# Side-chain substitutions in a minibinder against anaerobic ribonucleoside-triphosphate reductase-activating protein

Bacterial target, possibly a single domain of the protein: MNYGAIKYCDIANGVGVRTSLFVSGCRVQCPGCFNGEAQDFSYGLPFTRETADEIVESLRPSYVRGLSLLGGDPMEPEHQSELLALCELVIRELPEKDVWCYTGYVYDRDLVPGGRRYVEGVTDALLDCIDVLVDGPFIEAEKDITLRFRGSANQRLIDLAKTRETGQICLWSDGPVFGTHAM

Starting 65-residue minibinder: MSKEIKEEIIRQIKEVYEEAYEKYGDKNKELMEQLRELAEEFVNGGYDEDVMEKFIEILEEIMKQ

Backbone model:
Amino acid sequence: MNYGAIKYCDIANGVGVRTSLFVSGCRVQCPGCFNGEAQDFSYGLPFTRETADEIVESLRPSYVRGLSLLGGDPMEPEHQSELLALCELVIRELPEKDVWCYTGYVYDRDLVPGGRRYVEGVTDALLDCIDVLVDGPFIEAEKDITLRFRGSANQRLIDLAKTRETGQICLWSDGPVFGTHAM
Amino acid sequence: MSKEIKEEIIRQIKEVYEEAYEKYGDKNKELMEQLRELAEEFVNGGYDEDVMEKFIEILEEIMKQ
């Protein structure tokens, strides 16, 4: 796959300071989205083993909370296997770091068996690596500039571990767990 | 961490400070001045994890306002 950018000090796309990978390629076609470069699967640079190793190194400092996946759409079938490999590397090397993923697809429609972006043997493994999934297309009629970590009210911040464990959508809350931990 | 990544982080910290100044520059002027001083220390002194930790702490405090 290709990527357009890596931000090493991103404060906009998840809790804390994050390394954010902006993948290239998106088929969501959100109304009101002018994102021509991010829609192009060939835009930017090739994602390589060296790229993955650099991302892991950027996550090691204690001030970095985790990895964010966004840009085009991380859940496009063309991206899922390489992103799974990256997430598995991060979890193995740095199990204390979290993973956030932004998608214009809908978790319980598009990313379940039979869904239009479900890849057998890959999608479930990738979702098991993700702590918070921000799902749903940007919808201009529901735009709200006061929202944290999402652009329109239809989008959800899903606690994926709880959601996958319970079988019901559990929304992520900005709890004080990291702010109150003695560790 | 490679020299190339450290140099890119230094470049990105300048952008983070400028964005913070644009959005929060009128709020908590004392913390904003501390943030500016830490950004300069980082740029002039090179990548230093302790300086970065302080920078992030101040930035997060500004953003809570």
């Amino acid at each position: 796959m290709n990527y357009g950018a890596i931000k090493y000090c991103d404060i906009a796309n998840g809790v804390g300071v994050r390394t954010s990978l902006f993948v290239s390629g998106c088929r969501v076609q959100c109304p009101g989205c002018f994102n021509g470069e991010a829609q192009d699967f060939s835009y930017g640079l090739p994602f390589t083993r060296e790229t993955a190793d650099e991302i892991v190194e950027s996550l090691r400092p204690s001030y970095v909370r985790g990895l964010s996946l966004l840009g085009g759409d991380p859940m496009e079938p063309e991206h899922q296997s390489e992103l799974l490999a990256l997430c598995e590397l991060v979890i193995r090397e740095l199990p204390e770091k979290d993973v956030w993923c932004y998608t214009g697809y809908v978790y319980d429609r598009d990313l379940v068996p039979g869904g239009r972006r479900y890849v057998e043997g890959v999608t479930d493994a990738l979702l098991d690596c993700i702590d918070v999934l921000v799902d749903g297309p940007f919808i201009e009629a529901e735009k709200d500039i006061t929202l944290r970590f999402r652009g329109s009210a239809n989008q959800r911040l899903i606690d994926l571990a709880k959601t996958r464990e319970t079988g019901q959508i559990c929304l992520w809350s900005d709890g004080p767990v990291f702010g109150t931990h003695a560790m | 961490m490679s020299k190339e990544i450290k140099e890119e982080i230094i470049r990105q910290i300048k952008e983070v400070y400028e964005e913070a100044y644009e959005k929060y520059g009128d709020k908590n002027k004392e913390l904003m001045e501390q943030l500016r001083e830490l950004a300069e220390e980082f740029v002039n002194g090179g990548y230093d994890e302790d300086v970065m930790e302080k920078f992030i702490e101040i930035l997060e405090e500004i953003m809570k306002q």

The site on the target comprised strand residues I6 and K7, loop residues Y8, C9, I11, G16 and V17, helix residues E54, E57 and S58, and a loop bearing P61, S62 and Y63. The binder met it with helices 1 and 3 and loop residues M1 and Y47.

All structures and all effects on binding were computed rather than measured. Each candidate was made from, and compared with, the best design so far, called the reference.

## 1. E49S

In binder helix 3, E49 lay against target P61 and Y63 and hydrogen-bonded to the backbone of S62. Serine was predicted to leave binding about the same, and the reference was kept. S49 made no lasting contact, and the binder also lost Q12's contact with target K7 and E53's hydrogen bond to target S62. These interactions apparently contributed little overall.

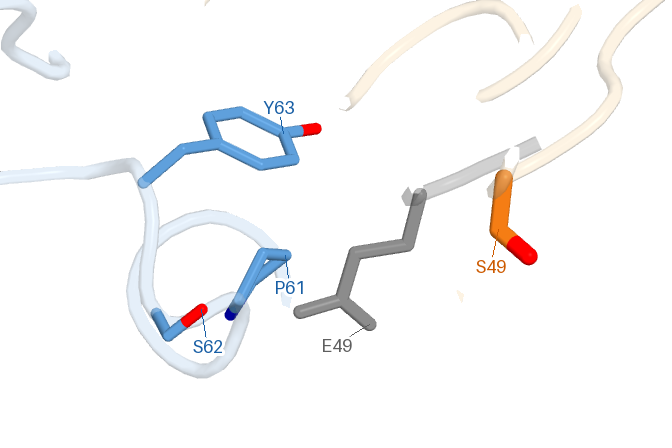
E49S beside target P61, S62 and Y63, with the old side chain gray, the new one orange and target residues blue. Throughout, dashed lines are the polar contacts of just the one model drawn; the text goes by what most predictions agree on, which may be fewer bonds.

## 2. Y47K

The binder's loop residue Y47 hydrogen-bonded to target Y63. Lysine here was predicted to diminish binding sharply and was discarded. K47 found no stable partner, and binder E53 lost its contact with target Y63. A flexible, charged chain probably could not replace a rigid ring holding a hydroxyl in position.

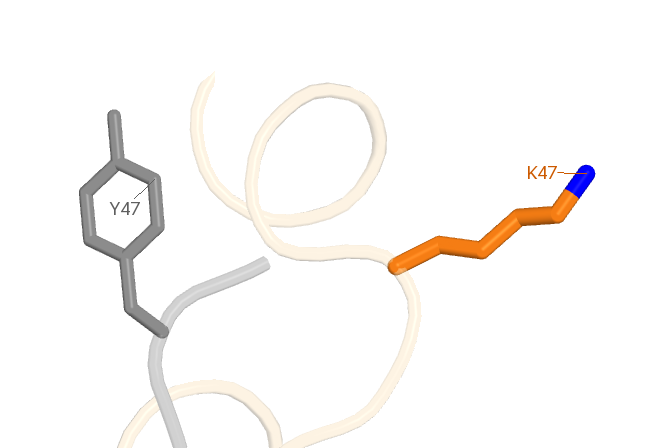
Y47K, with the old binder laid onto the new pose and no target residue near enough to draw.

## 3. M1F + E49R + L59A

Binder M1 touched target P61, while in helix 3, E49 touched target P61 and Y63, and L59 met target I11. Predicted binding diminished greatly, so the reference stood. The candidate could not be placed reliably. Alanine may have left I11 poorly covered, but the three effects could not be separated.

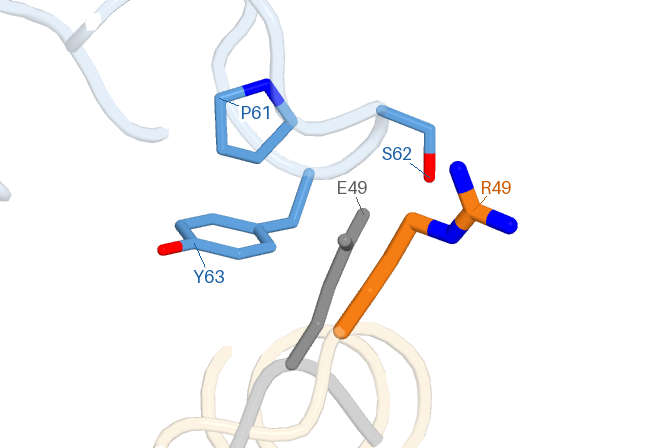
E49R with target P61, S62 and Y63.

## 4. Q12E + E53K + L59F

Q12, in binder helix 1, hydrogen-bonded to the backbone of target I6 and Y8 and rested against K7 and Y8. Binder E53 bonded to target S62 and touched Y63, and binder L59 contacted target I11. This trio was predicted to diminish binding severely and was dropped. No dependable arrangement emerged. One possible cause was that glutamate, unlike glutamine, cannot ordinarily donate a hydrogen bond to a backbone carbonyl.

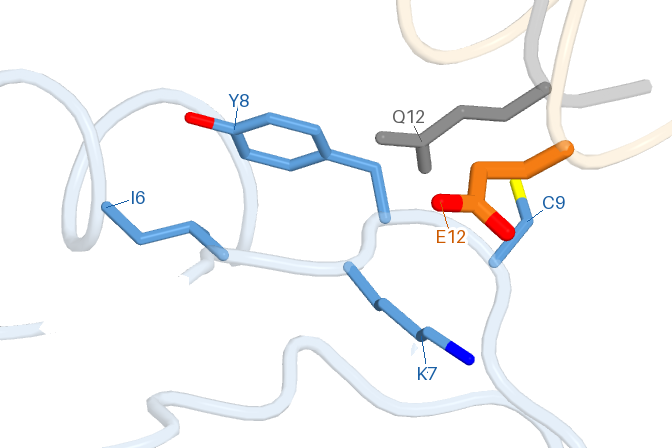
Q12E with target I6, K7, Y8 and C9.

## 5. M1V + Q12W + E53Y

These substitutions replaced binder M1 beside target P61, Q12 along target I6 to Y8, and E53 beside target S62 and Y63. A steep loss of binding was predicted, and none was retained. The binder's position was uncertain. Tryptophan may have been too bulky to sit against the target backbone, though it was not tested alone.

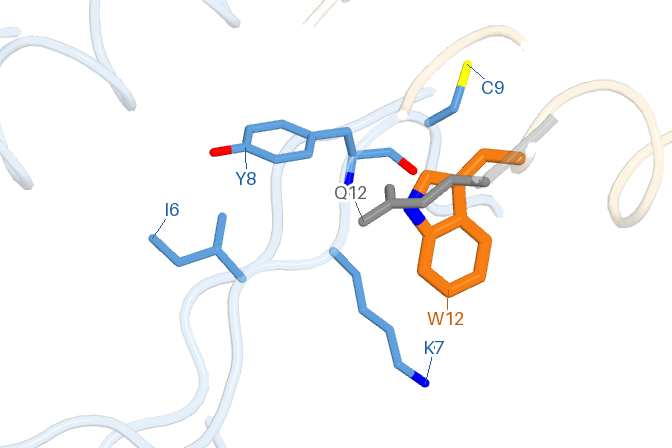
Q12W with target I6, K7, Y8 and C9.

## 6. V16Y

V16, in binder helix 1, only grazed target C9. With tyrosine, modelled binding diminished greatly, so valine stayed. No trustworthy complex remained to explain the loss, but the large ring plausibly crowded the target loop. A light contact need not mean spare room.

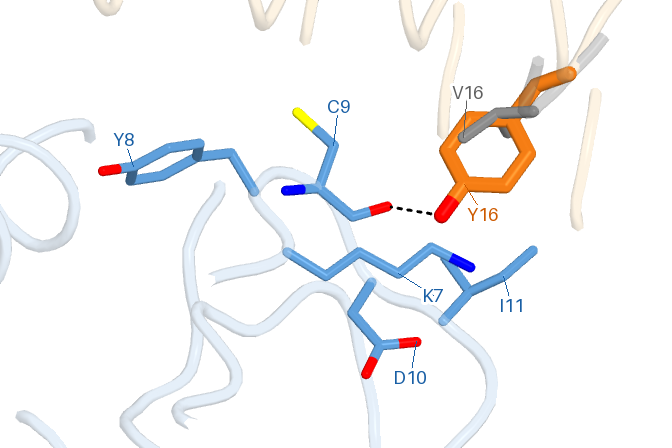
V16Y with target residues K7 through I11.

## 7. I5L

I5, early in binder helix 1, sat against target Y8 and E54. Leucine was predicted to boost binding, and this candidate became the reference. L5 kept the Y8 contact but met target E57 and S58 instead of E54. Since the two side chains are equal in size, moving the branch point outward probably improved the fit against the target helix.

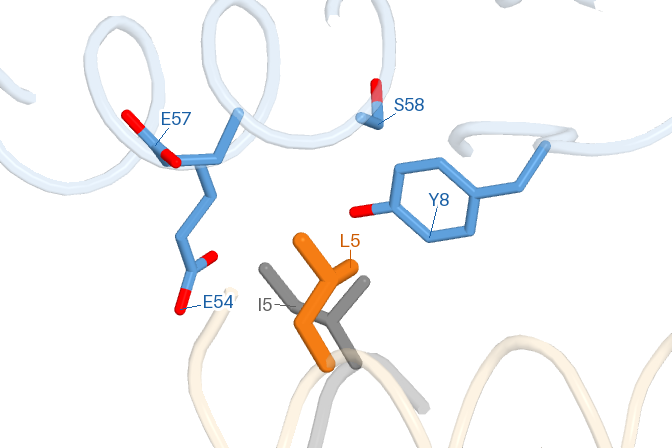
I5L with target Y8, E54, E57 and S58.

## 8. L5M + E49F + E53R

In the new reference, binder L5 touched target Y8, E57 and S58. Binder E49 touched target P61 and Y63, and binder E53 engaged target S62 and Y63. The combination was predicted to diminish binding and was set aside. F49 kept both neighbours, but M5 lost target Y8, R53 merely brushed target Y63, and binder M1 left target P61. Looser packing at both patches was a likely cause.

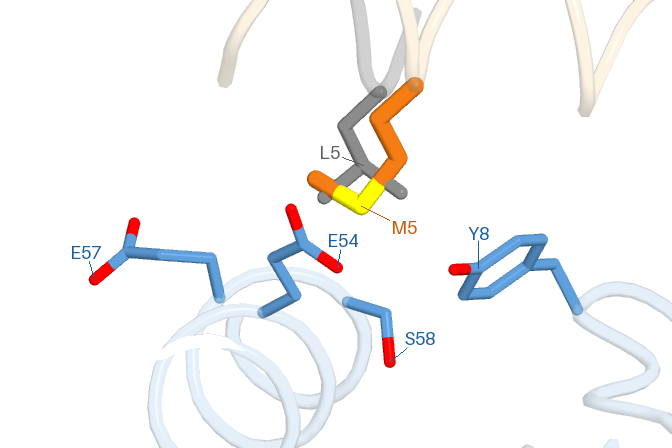
L5M with target Y8, E54, E57 and S58.

## 9. E49R + E53K + I56L

Binder E49, E53 and I56 lined helix 3 against target Y63, and also reached target P61, S62 and V17, respectively. Computed binding fell far below that of the reference, which was retained. L56 preserved its contacts, but R49 only skimmed target P61 and S62, and K53 had no consistent partner. Two long, positive side chains a turn apart may have sat poorly against this loop.

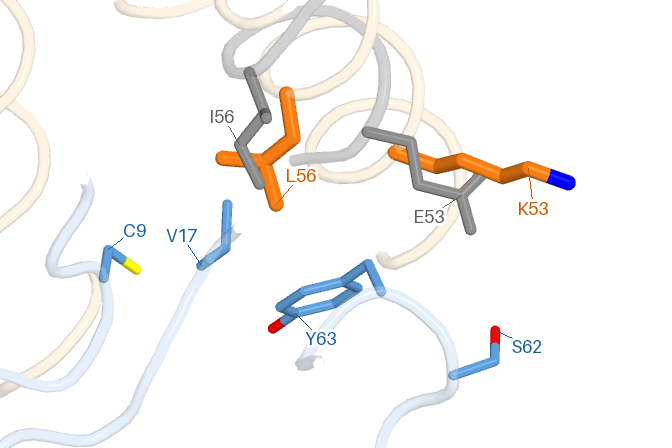
I56L + E53K with target C9, V17, S62 and Y63.

## 10. E4R

E4, in binder helix 1, had no persistent target contact. Predicted binding was essentially unchanged by arginine, which was not adopted. R4 formed a salt bridge with target E54, while binder Y47 lost packing against target Y63. The bridge may have gained little because surface charges already interact well with water.

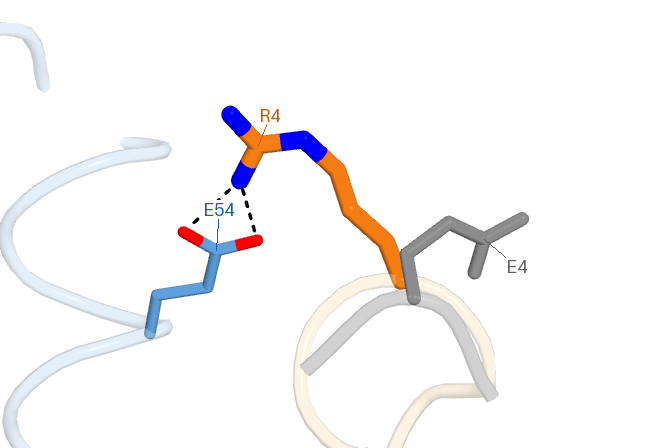
E4R with target E54.

## 11. I9G

Binder I9, in helix 1, leaned against target Y8. Glycine was predicted to diminish binding drastically, so isoleucine remained. The complex could not be modelled with confidence. Glycine removes hydrophobic bulk and tends to destabilize helices, and either effect could have been responsible.

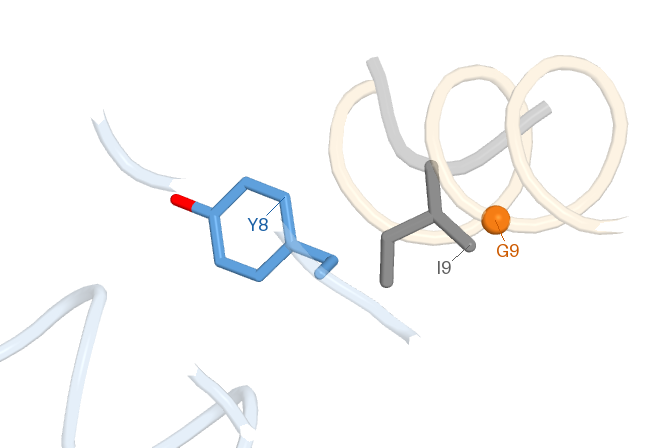
I9G with target Y8.

## 12. M52A + E53K + E57K

In binder helix 3, M52 touched target Y63, E53 engaged target S62 and Y63, and the binder's own E57 had no regular partner. Together the substitutions were predicted to boost binding, and all three joined I5L in the reference.

A52 and K53 kept their predecessors' contacts, including the S62 hydrogen bond, and K57 stayed unengaged. Binder L5 gained contact with target E54, while binder Y47 lost packing against target Y63 but kept its hydrogen bond. These shifts did not clearly explain the gain. Reduced negative charge may have suited a site containing glutamates, but no single substitution could be credited.

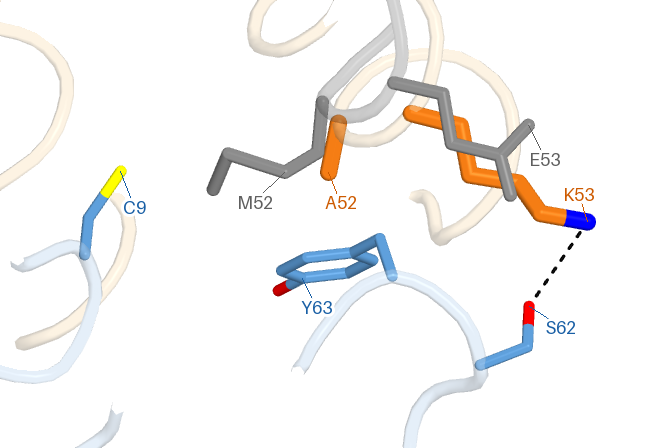
E53K + M52A with target C9, S62 and Y63.

## 13. Q12D + V16A + E37S

Binder Q12 bonded to the backbone of target I6 and Y8, and binder V16 now rested on target C9. E37, in binder helix 2, made no sustained contact. This candidate was expected to diminish binding and was not carried forward. D12 held target Y8 but lost I6, and A16 scarcely reached target C9. Binder K53 lost its bond to target S62, although binder I56 gained contact with target Y63. The shorter side chains at 12 and 16 probably lacked reach.

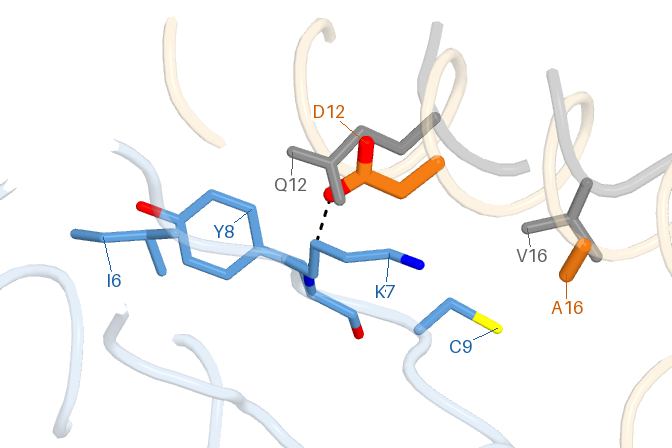
Q12D + V16A with target I6, K7, Y8 and C9.

## 14. M1W + Q12K + Y47A

Binder M1 contacted target P61, Q12 bonded to target I6 and Y8, and Y47 bonded to target Y63. Replacing all three was predicted to diminish binding heavily, leaving the reference in place. No convincing placement was found. Losing Y47 was a plausible contributor, given candidate 2, and lysine may also have matched the target backbone poorly.

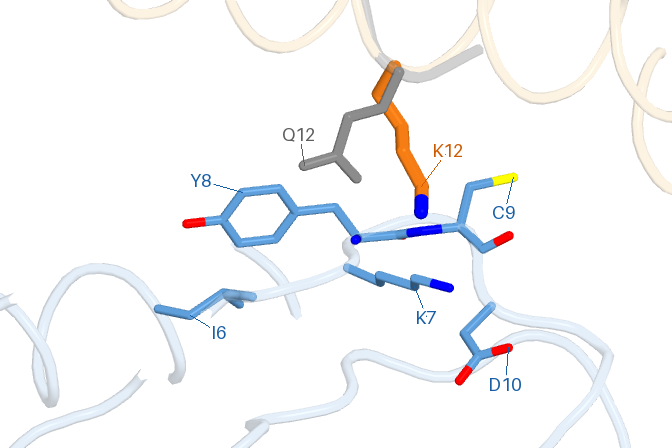
Q12K, with the variant laid onto the earlier design's pose, beside target residues I6 through D10.

## 15. E4R + Q12D + E60L

Binder E4 lacked a stable partner, Q12 bonded to target I6 and Y8, and E60, in helix 3, lightly touched target G16 and V17. Binding was predicted to hold roughly level, and the reference stayed. R4 again paired with target E54, D12 kept only target Y8, and L60 made no lasting contact. Binder K53 lost its bond to target S62. Comparison with candidate 13 suggested either that V16A or E37S had carried the cost there, or that the accompanying substitutions here offset a cost of Q12D.

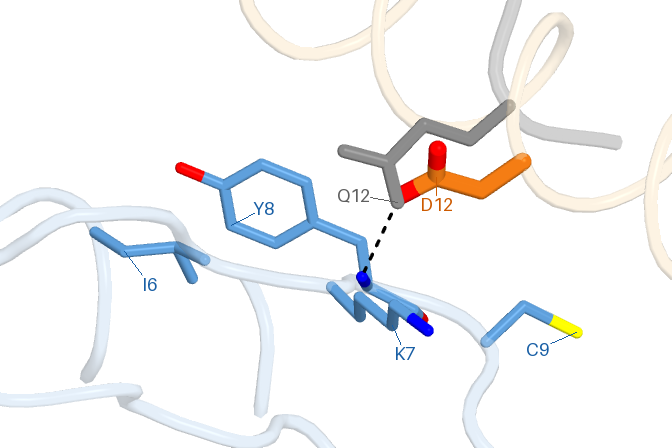
Q12D with target I6, K7, Y8 and C9.

## The final design and what the target wants

Candidate 12, carrying I5L + M52A + E53K + E57K, was the best overall. Its interface was modelled confidently, and its substitutions were predicted to boost binding greatly over the start.

Final sequence: MSKELKEEIIRQIKEVYEEAYEKYGDKNKELMEQLRELAEEFVNGGYDEDVAKKFIKILEEIMKQ

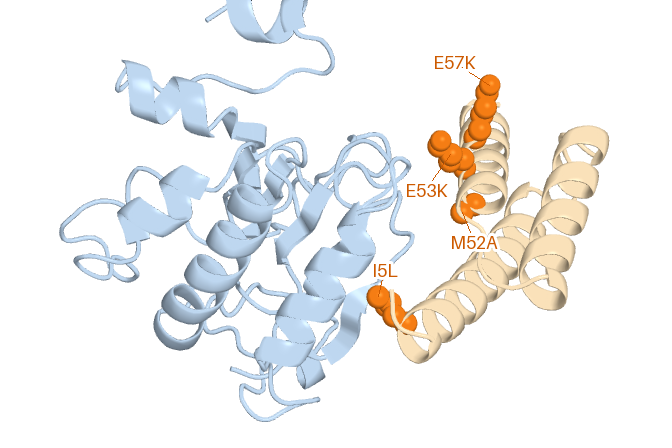
The whole final complex, with the target pale blue, the binder pale orange and side chains that differ from the start as orange spheres.

On binder helix 1, the predictions favored branched hydrophobic side chains around target Y8, with leucine at 5 and isoleucine at 9, alongside E8. Binder I13 and a compact V16 covered target C9. Glutamine at 12 reached the backbone of both target I6 and Y8, and no candidate replacing it improved on its reference.

Around target Y63, the predictions favored a hydrogen-bonding tyrosine at binder position 47, and A52 and K53 as a set with the outlying K57. Hydrophobic binder residues I56, L59 and M63 covered target V17 and I11, although none was varied alone. Binder position 49 tolerated serine, and a salt bridge from position 4 brought no clear benefit.

The predictions argued most directly against glycine at binder position 9, tyrosine at 16 and lysine at 47. Arginine at 49 and glutamate, tryptophan or lysine at 12 also looked unfavorable, though that evidence came only from combined substitutions.